Designing a nanobody against glutaredoxin

Target glutaredoxin: MSIRRSTSLQCENHSPDFEQETPSATKERIDALVKGNPVLLFMKGNKLFPQCGFSNTAVQILTTYNIDFETVDVLSDEAIRQGVKDYSQWPTIPQLYVAGEFVGGCDIMIEEYQNGNLAETIEKAKADMM

Starting nanobody: EVQLLESGGGEVQPGGSLRLSCAASGFTISKAYMSWYRQAPGKQREWVSTIDDDGDISYAESVKGRFTISRDNAKNTLYLQMSSLRAEDTAVYYCARMLDGDTVTIGSIEYVWGQGTLVTVKP

Structure prediction before any mutation:
């Protein structure tokens, strides 16, 4: 199936010989990741080497809770990078999911960290992991 | 001092086009998440489009294929090219710096908003 309607997306990411995963298949992969990992962060880079200040801040926040959390490096998976924005209806990276629910991006994480609500959300998810 | 100054709004017929500009000062737009929002009379401000610090772009579903966000880093200016305009696109359009990658920290959230520019699509 040609994605010729998507040729308006002729940004640097398009590769002429590269087969593109369908949007519904990408959504299924994201859903599986989100539901299969109690605390999941879509980010630029990984825990050791965040690739932007926003992702680095998100990792720092989560590290304060002394929990295991999983990360997905969207720079290595363009389908997920685009698909996760549609999945959450949120335009930025990073994106935090806890217990299968979208929490927010970096700005929301900072706000919820500061007001203590994120700690409660994490504690509830930890209890469910047991 | 961080400032955002929008321009380019006006009246247009359905199906018409407008280009909005947002001149930024006090920070480097290529290092920030820059967005366009809009607010129709009596409604909440709604997200339209974002361009991130890597140049990655996203759009609200209601504007995909009709609106194009871009920036000119040399002029430190954000743009929104609007085409195929509809009556429901009538709103005050705001330029926003959501996050600045140079200043983001755990202890600080600093959104910056422009004054807005009115777009009216006449029925």
């Amino acid at each position: 199936m040609s994605i010729r309607r998507s040729t308006s997306l002729q940004c640097e990411n398009h590769s002429p010989d590269f087969e593109q995963e369908t949007p519904s298949a990408t959504k299924e992969r994201i859903d599986a990741l989100v539901k299969g990992n109690p605390v999941l962060l879509f980010m630029k880079g990984n825990k050791l080497f965040p690739q932007c200040g926003f992702s680095n801040t998100a990792v720092q926040i989560l590290t304060t809770y002394n929990i295991d959390f999983e990360t997905v490096d969207v720079l290595s998976d363009e389908a997920i990078r685009q698909g996760v924005k549609d999945y959450s209806q949120w335009p930025t990276i990073p994106q935090l999911y806890v217990a299968g629910e979208f929490v927010g991006g970096c700005d929301i994480m900072i706000e919820e960290y500061q007001n203590g609500n994120l700690a409660e959300t994490i504690e509830k998810a930890k209890a469910d992991m047991m | 001092e961080v400032q955002l100054l929008e321009s380019g709004g006006g009246e247009v017929q359905p199906g018409g086009s407008l280009r909005l500009s947002c001149a930024a000062s006090g920070f480097t737009i290529s290092k920030a998440y820059m967005s366009w929002y809009r607010q129709a009379p009596g409604k909440q401000r709604e997200w339209v489009s974002t361009i991130d610090d890597d140049g990655d772009i996203s759009y609200a579903e209601s504007v995909k294929g009709r609106f194009t966000i871009s920036r000119d880093n040399a002029k430190n200016t954000l743009y929104l090219q609007m085409s195929s305009l509809r009556a429901e696109d009538t709103a005050v359009y705001y330029c926003a710096r959501m996050l600045d990658g140079d200043t983001v920290t755990i202890g600080s959230i600093e959104y910056v908003w422009g004054q807005g520019t009115l777009v009216t699509v006449k029925p």

The site on the target has a basic patch (K44, R81, K85), a largely nonpolar middle (F54, P91, T92, I93) and a helical flank (I61, D107, I110, Y113). At the start, the binder meets the patch with CDR2 aspartates, the middle with residues including Y33 and W47, and the flank with CDR3. Numbering is sequential along each chain, not an antibody scheme.

All structures and binding effects here are computed, not measured. Each trial makes replacements in the binder's parent sequence, meaning the best design so far.

Q: Is predicted binding worse or better with D52→E and I109→V?

A: Far better. In CDR2, E52 keeps the salt bridges to target K44 and R81 and also reaches target K85 and T92, probably because glutamate is longer. In CDR3, V109 still rests against target D107 and I110 but leaves E111. Neither replacement can be credited alone, and both enter the parent sequence.

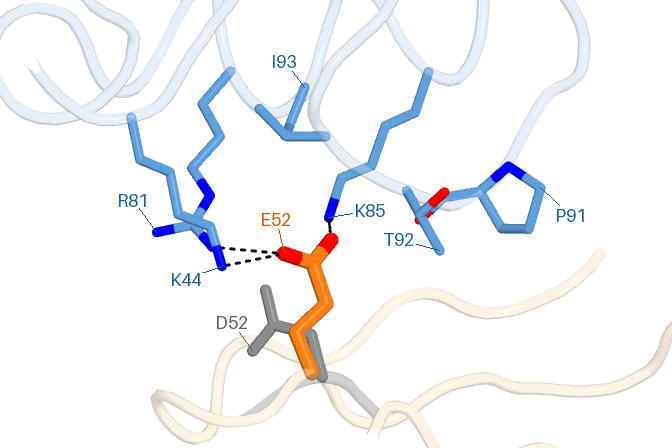
D52→E, with the old side chain gray, the new one orange, and target residues including K44, R81 and K85 blue. Dashes in these pictures mark polar contacts in a single prediction; the text counts only contacts that most of the models share.

Q: Is the S58→T, M98→A, D102→P variant a predicted improvement or regression over the parent sequence?

A: A large regression, so it is dropped. T58 and P102 gain contact with target P91, while A98 loses methionine's contact with target T92. The binder shifts, taking V104 off target F54 and I106 off target Q60 and I61. The rigid proline may bend CDR3 unfavorably.

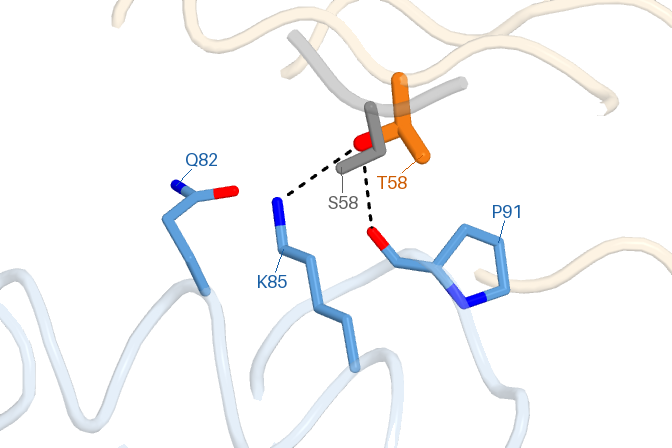
S58→T near target Q82, K85 and P91.

Q: Say we put S58→T, L99→A and D100→L into the binder. Gain, loss or no real change in modelled binding?

A: No real change, and the parent sequence stays. T58 keeps the hydrogen bond to target K85 and adds contact with target P91. In a shifted pose, A99 and V104 retreat from target F54 while L100 and M98 settle against it, so the exchanges may cancel.

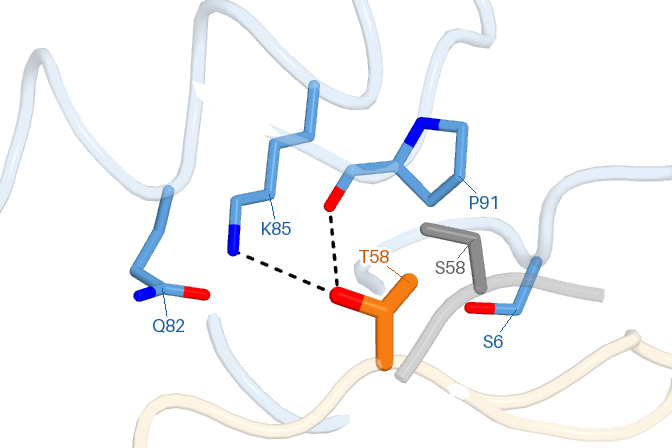
S58→T with target S6, Q82, K85 and P91.

Q: Suppose someone swaps in I29→V and L99→G. Is that an upgrade for predicted binding?

A: No, more of a wash, and neither is kept. Position 29 in CDR1 has no lasting target contact either way. G99 gives up most of leucine's contact with target F54 and D107, which suggests that this leucine is dispensable.

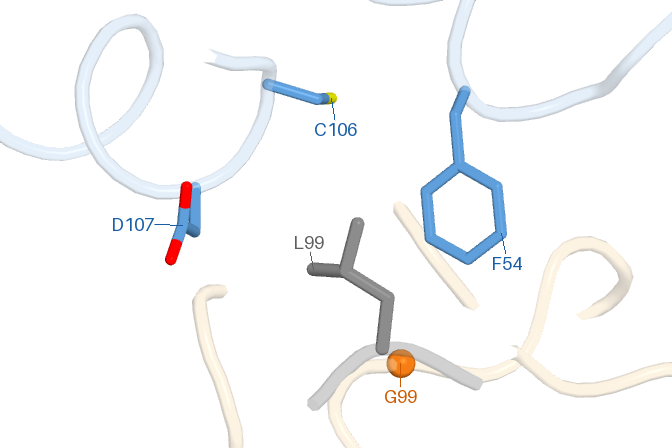
L99→G beside target F54, C106 and D107.

Q: Is computed binding worse or better with D53→G and V104→A?

A: Far worse, and both are discarded. The replacements remove a carboxylate that pairs with target K44 and trim a side chain lying against target F54. Either loss could matter, but the variant cannot be placed reliably on the target, so its contacts are unknown.

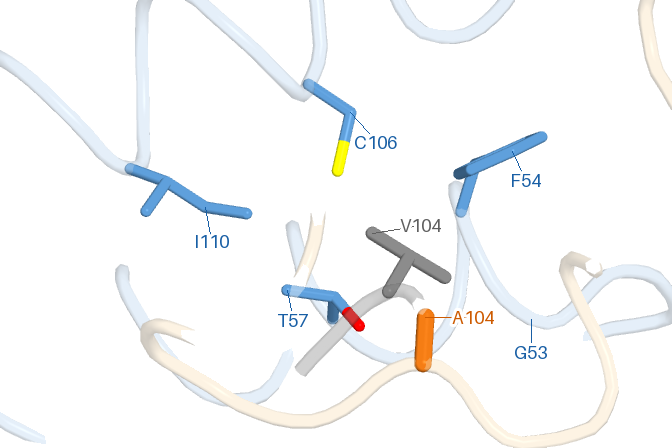
V104→A near target G53, F54 and T57.

Q: Are Y33→R, T105→S and G107→Q together an expected improvement or a regression?

A: A large regression, and none is kept. R33 in CDR1 retains tyrosine's contacts with target F54, T92 and I93, but not its hydrogen bond to target K44. Binder E52 also loses its salt bridges, plausibly because the added positive charge disturbs its pairing with the basic patch. S105 stays peripheral, and Q107 preserves a backbone hydrogen bond to target Q114.

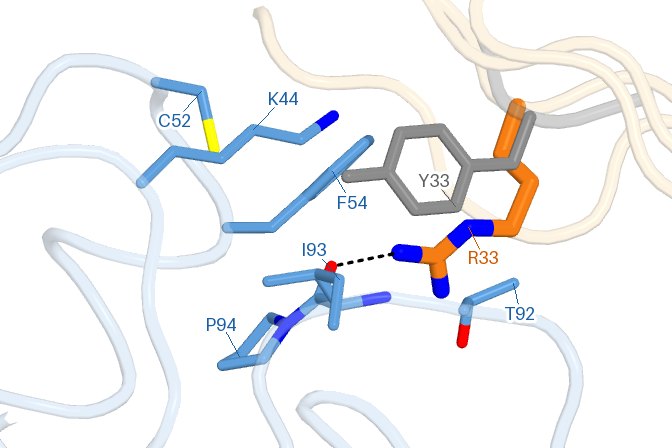
Y33→R among target K44, F54, T92 and I93.

Q: Say we introduce L99→F, I106→F and S108→A. Does predicted binding gain, lose or hold level?

A: It holds level, leaving the parent sequence in place. F99 stays on target F54 and trades target D107 for I110. F106 adds target T64 to the contacts with target Q60, I61 and Y113, while position 108 remains marginal. This surface seems to accept aromatic bulk without rewarding it.

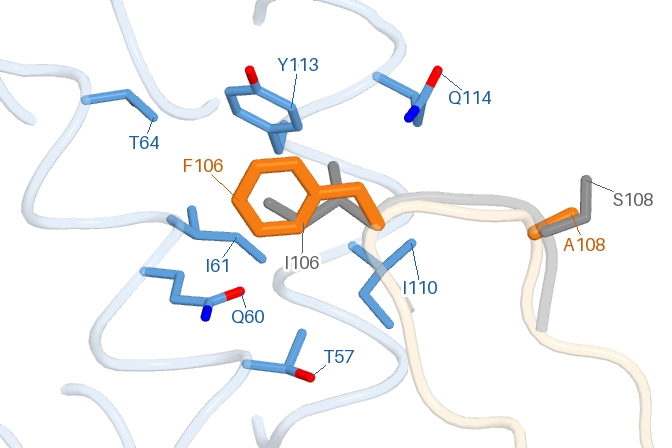
I106→F and S108→A by target I61, T64, I110 and Y113.

Q: Suppose Y33→F, I106→L and Y111→A go in. Is that a modelled upgrade?

A: No, a steep downgrade, with no dependable bound arrangement, and all are dropped. F33 lacks the hydroxyl that lets tyrosine hydrogen-bond to target K44 and the I93 backbone. A111 cannot reproduce tyrosine's bond to target D107, and L106 reshapes a side chain that meets target I61 and Y113. The missing polar groups are likely causes, though neither is isolated.

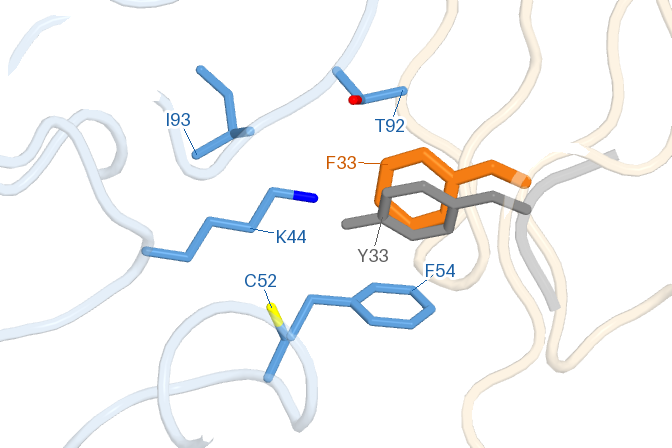
Y33→F with target K44, C52, F54, T92 and I93.

Q: Is binding predicted to be worse or better with E52→D and G101→S?

A: Far worse, so neither stays, and the complex is too uncertain to read. D52 shortens the reach toward the target's basic patch, while S101 may restrict CDR3 where glycine only grazes target F54. The starting design docks with D52, so the shorter acid is probably not the whole explanation.

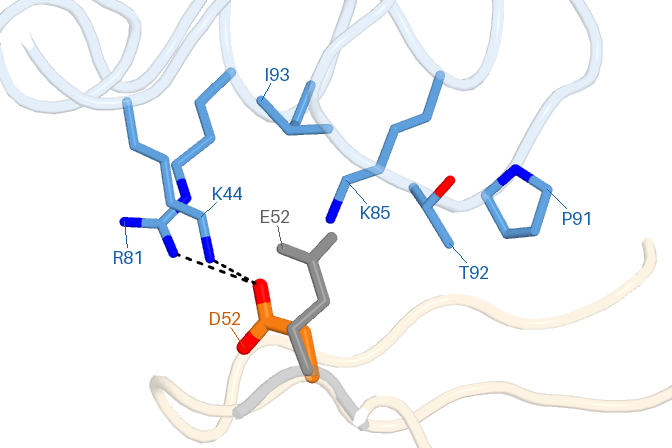
E52→D facing target K44, R81 and K85.

Q: In computed binding, is the S58→Y, L99→V variant an improvement or a regression?

A: A regression, and it is set aside. Y58 leans on target K85 where serine forms a hydrogen bond, and V99 only brushes target F54. Since variants with alanine, glycine or phenylalanine at 99 perform on par, the change at 58 is the likelier cause.

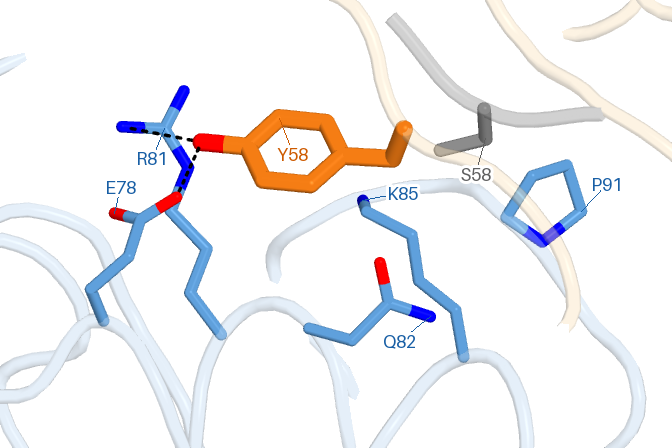
S58→Y near target R81, Q82, K85 and P91.

Q: Say we build in M98→A and D100→L. Gain, loss or no real change in expected binding?

A: A gain, and both join the parent sequence. L100 lies against target G53 and F54, a nonpolar surface that should suit leucine better than aspartate. A98 gives up target T92, and binder L99 and V104 ease off target F54. Binder E52 trades its bridge to target K85 for a hydrogen bond to the target's I93 backbone. Each replacement appears in an earlier trial without a gain, so context seems to matter.

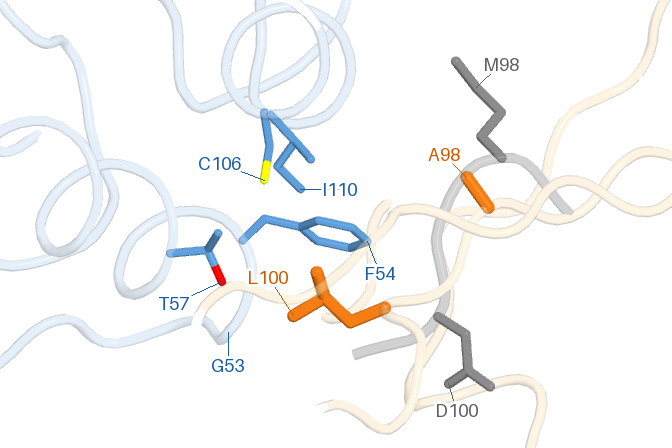
D100→L and M98→A near target G53 and F54, with the old binder laid onto the new pose.

Q: Suppose someone makes V109→N and Y111→N. Is that a predicted upgrade?

A: No, a large downgrade, and neither is retained. V109 sits against target F54, C106 and D107, whereas N109 meets target I110 instead. N111 loses the hydrogen bond and close contact with target D107. The binder shifts and CDR2 contacts loosen too, suggesting that small polar side chains anchor this flank poorly.

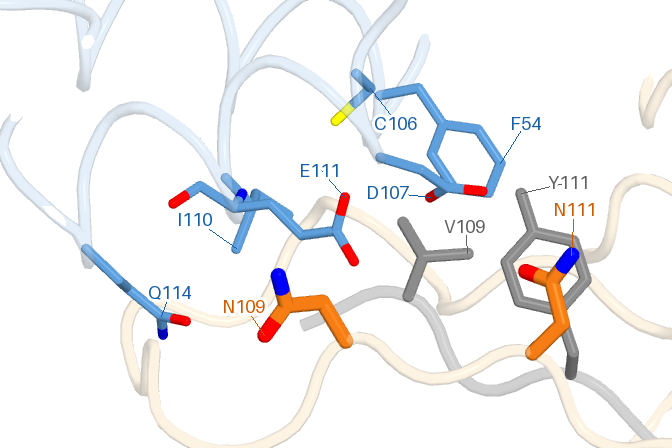
V109→N and Y111→N beside target F54, C106, D107 and I110.

Q: Is modelled binding worse or better with I57→T, L99→A and V104→G?

A: Better, and all three pass into the parent sequence. T57 keeps a backbone hydrogen bond to target K85, position 99 still only skims target F54, and position 104 has no steady contact before or after. The contacts do not explain the gain.

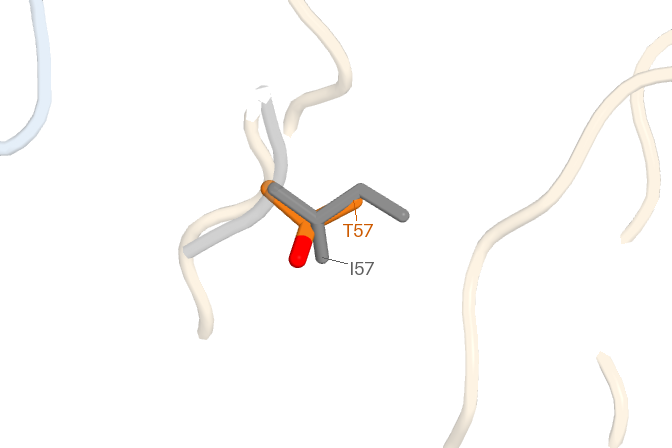
I57→T, with no target residue close enough to draw.

Q: Is the D56→I, S108→Y variant a computed improvement or regression?

A: A large regression, lacking a trustworthy placement, so it is dropped. Isoleucine cannot replace aspartate's salt bridges to target R81 and K85 or its hydrogen bond to target Q82. That probably outweighs any relief from the like charge of target E78. Y108 also adds bulk where serine hardly reaches target I110.

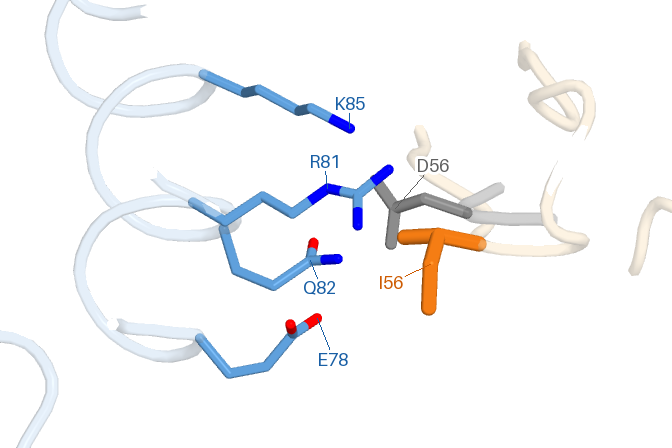
D56→I among target E78, R81, Q82 and K85.

Q: Say we try D53→G and D56→Y. Gain, loss or no real change in predicted binding?

A: A large loss, and the parent sequence stands. G53 forfeits the salt bridge to target K44, as does binder D54. Y56 lies along target E78 and R81 without aspartate's charge pairing. New bridges from E52 to target K85 and from K64 to target D86 apparently cannot compensate.

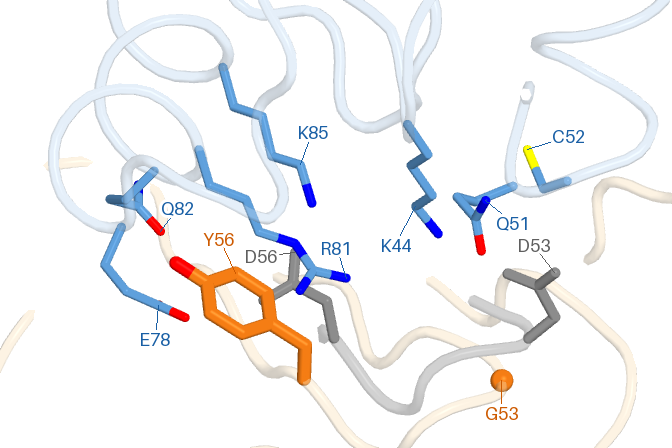
D56→Y and D53→G with target K44, E78, R81 and K85.

The best design overall carries D52→E, I57→T, M98→A, L99→A, D100→L, V104→G and I109→V. It is predicted to bind far better than the start, with moderate confidence in its interface.

Final nanobody: EVQLLESGGGEVQPGGSLRLSCAASGFTISKAYMSWYRQAPGKQREWVSTIEDDGDTSYAESVKGRFTISRDNAKNTLYLQMSSLRAEDTAVYYCARAALGDTGTIGSVEYVWGQGTLVTVKP

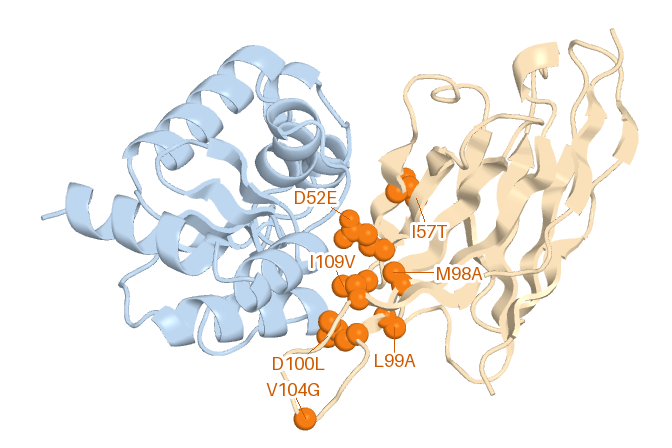
The final complex, with the target pale blue, the binder pale orange and side chains that differ from the start as orange spheres.

The predictions favor an acidic CDR2 against target K44, R81 and K85: glutamate at binder position 52, aspartates at 53, 54 and 56, and a small hydroxyl side chain at 58. They also favor tyrosine at 33, bonding to target K44 and I93, and at 111, bonding to target D107 in the designs leading to the final one. Nonpolar contacts complete the interface, with binder L100 and V109 around target F54, I106 against target I61 and Y113, and W47 on target P91.

Binder positions 98, 99 and 104 can be small alongside L100. Because replacements come in groups, these individual preferences remain inferences. The predictions argue against removing CDR2 acids, putting a positive charge at 33, adding bulk at 58, placing proline at 102, or using small polar residues at 109 and 111.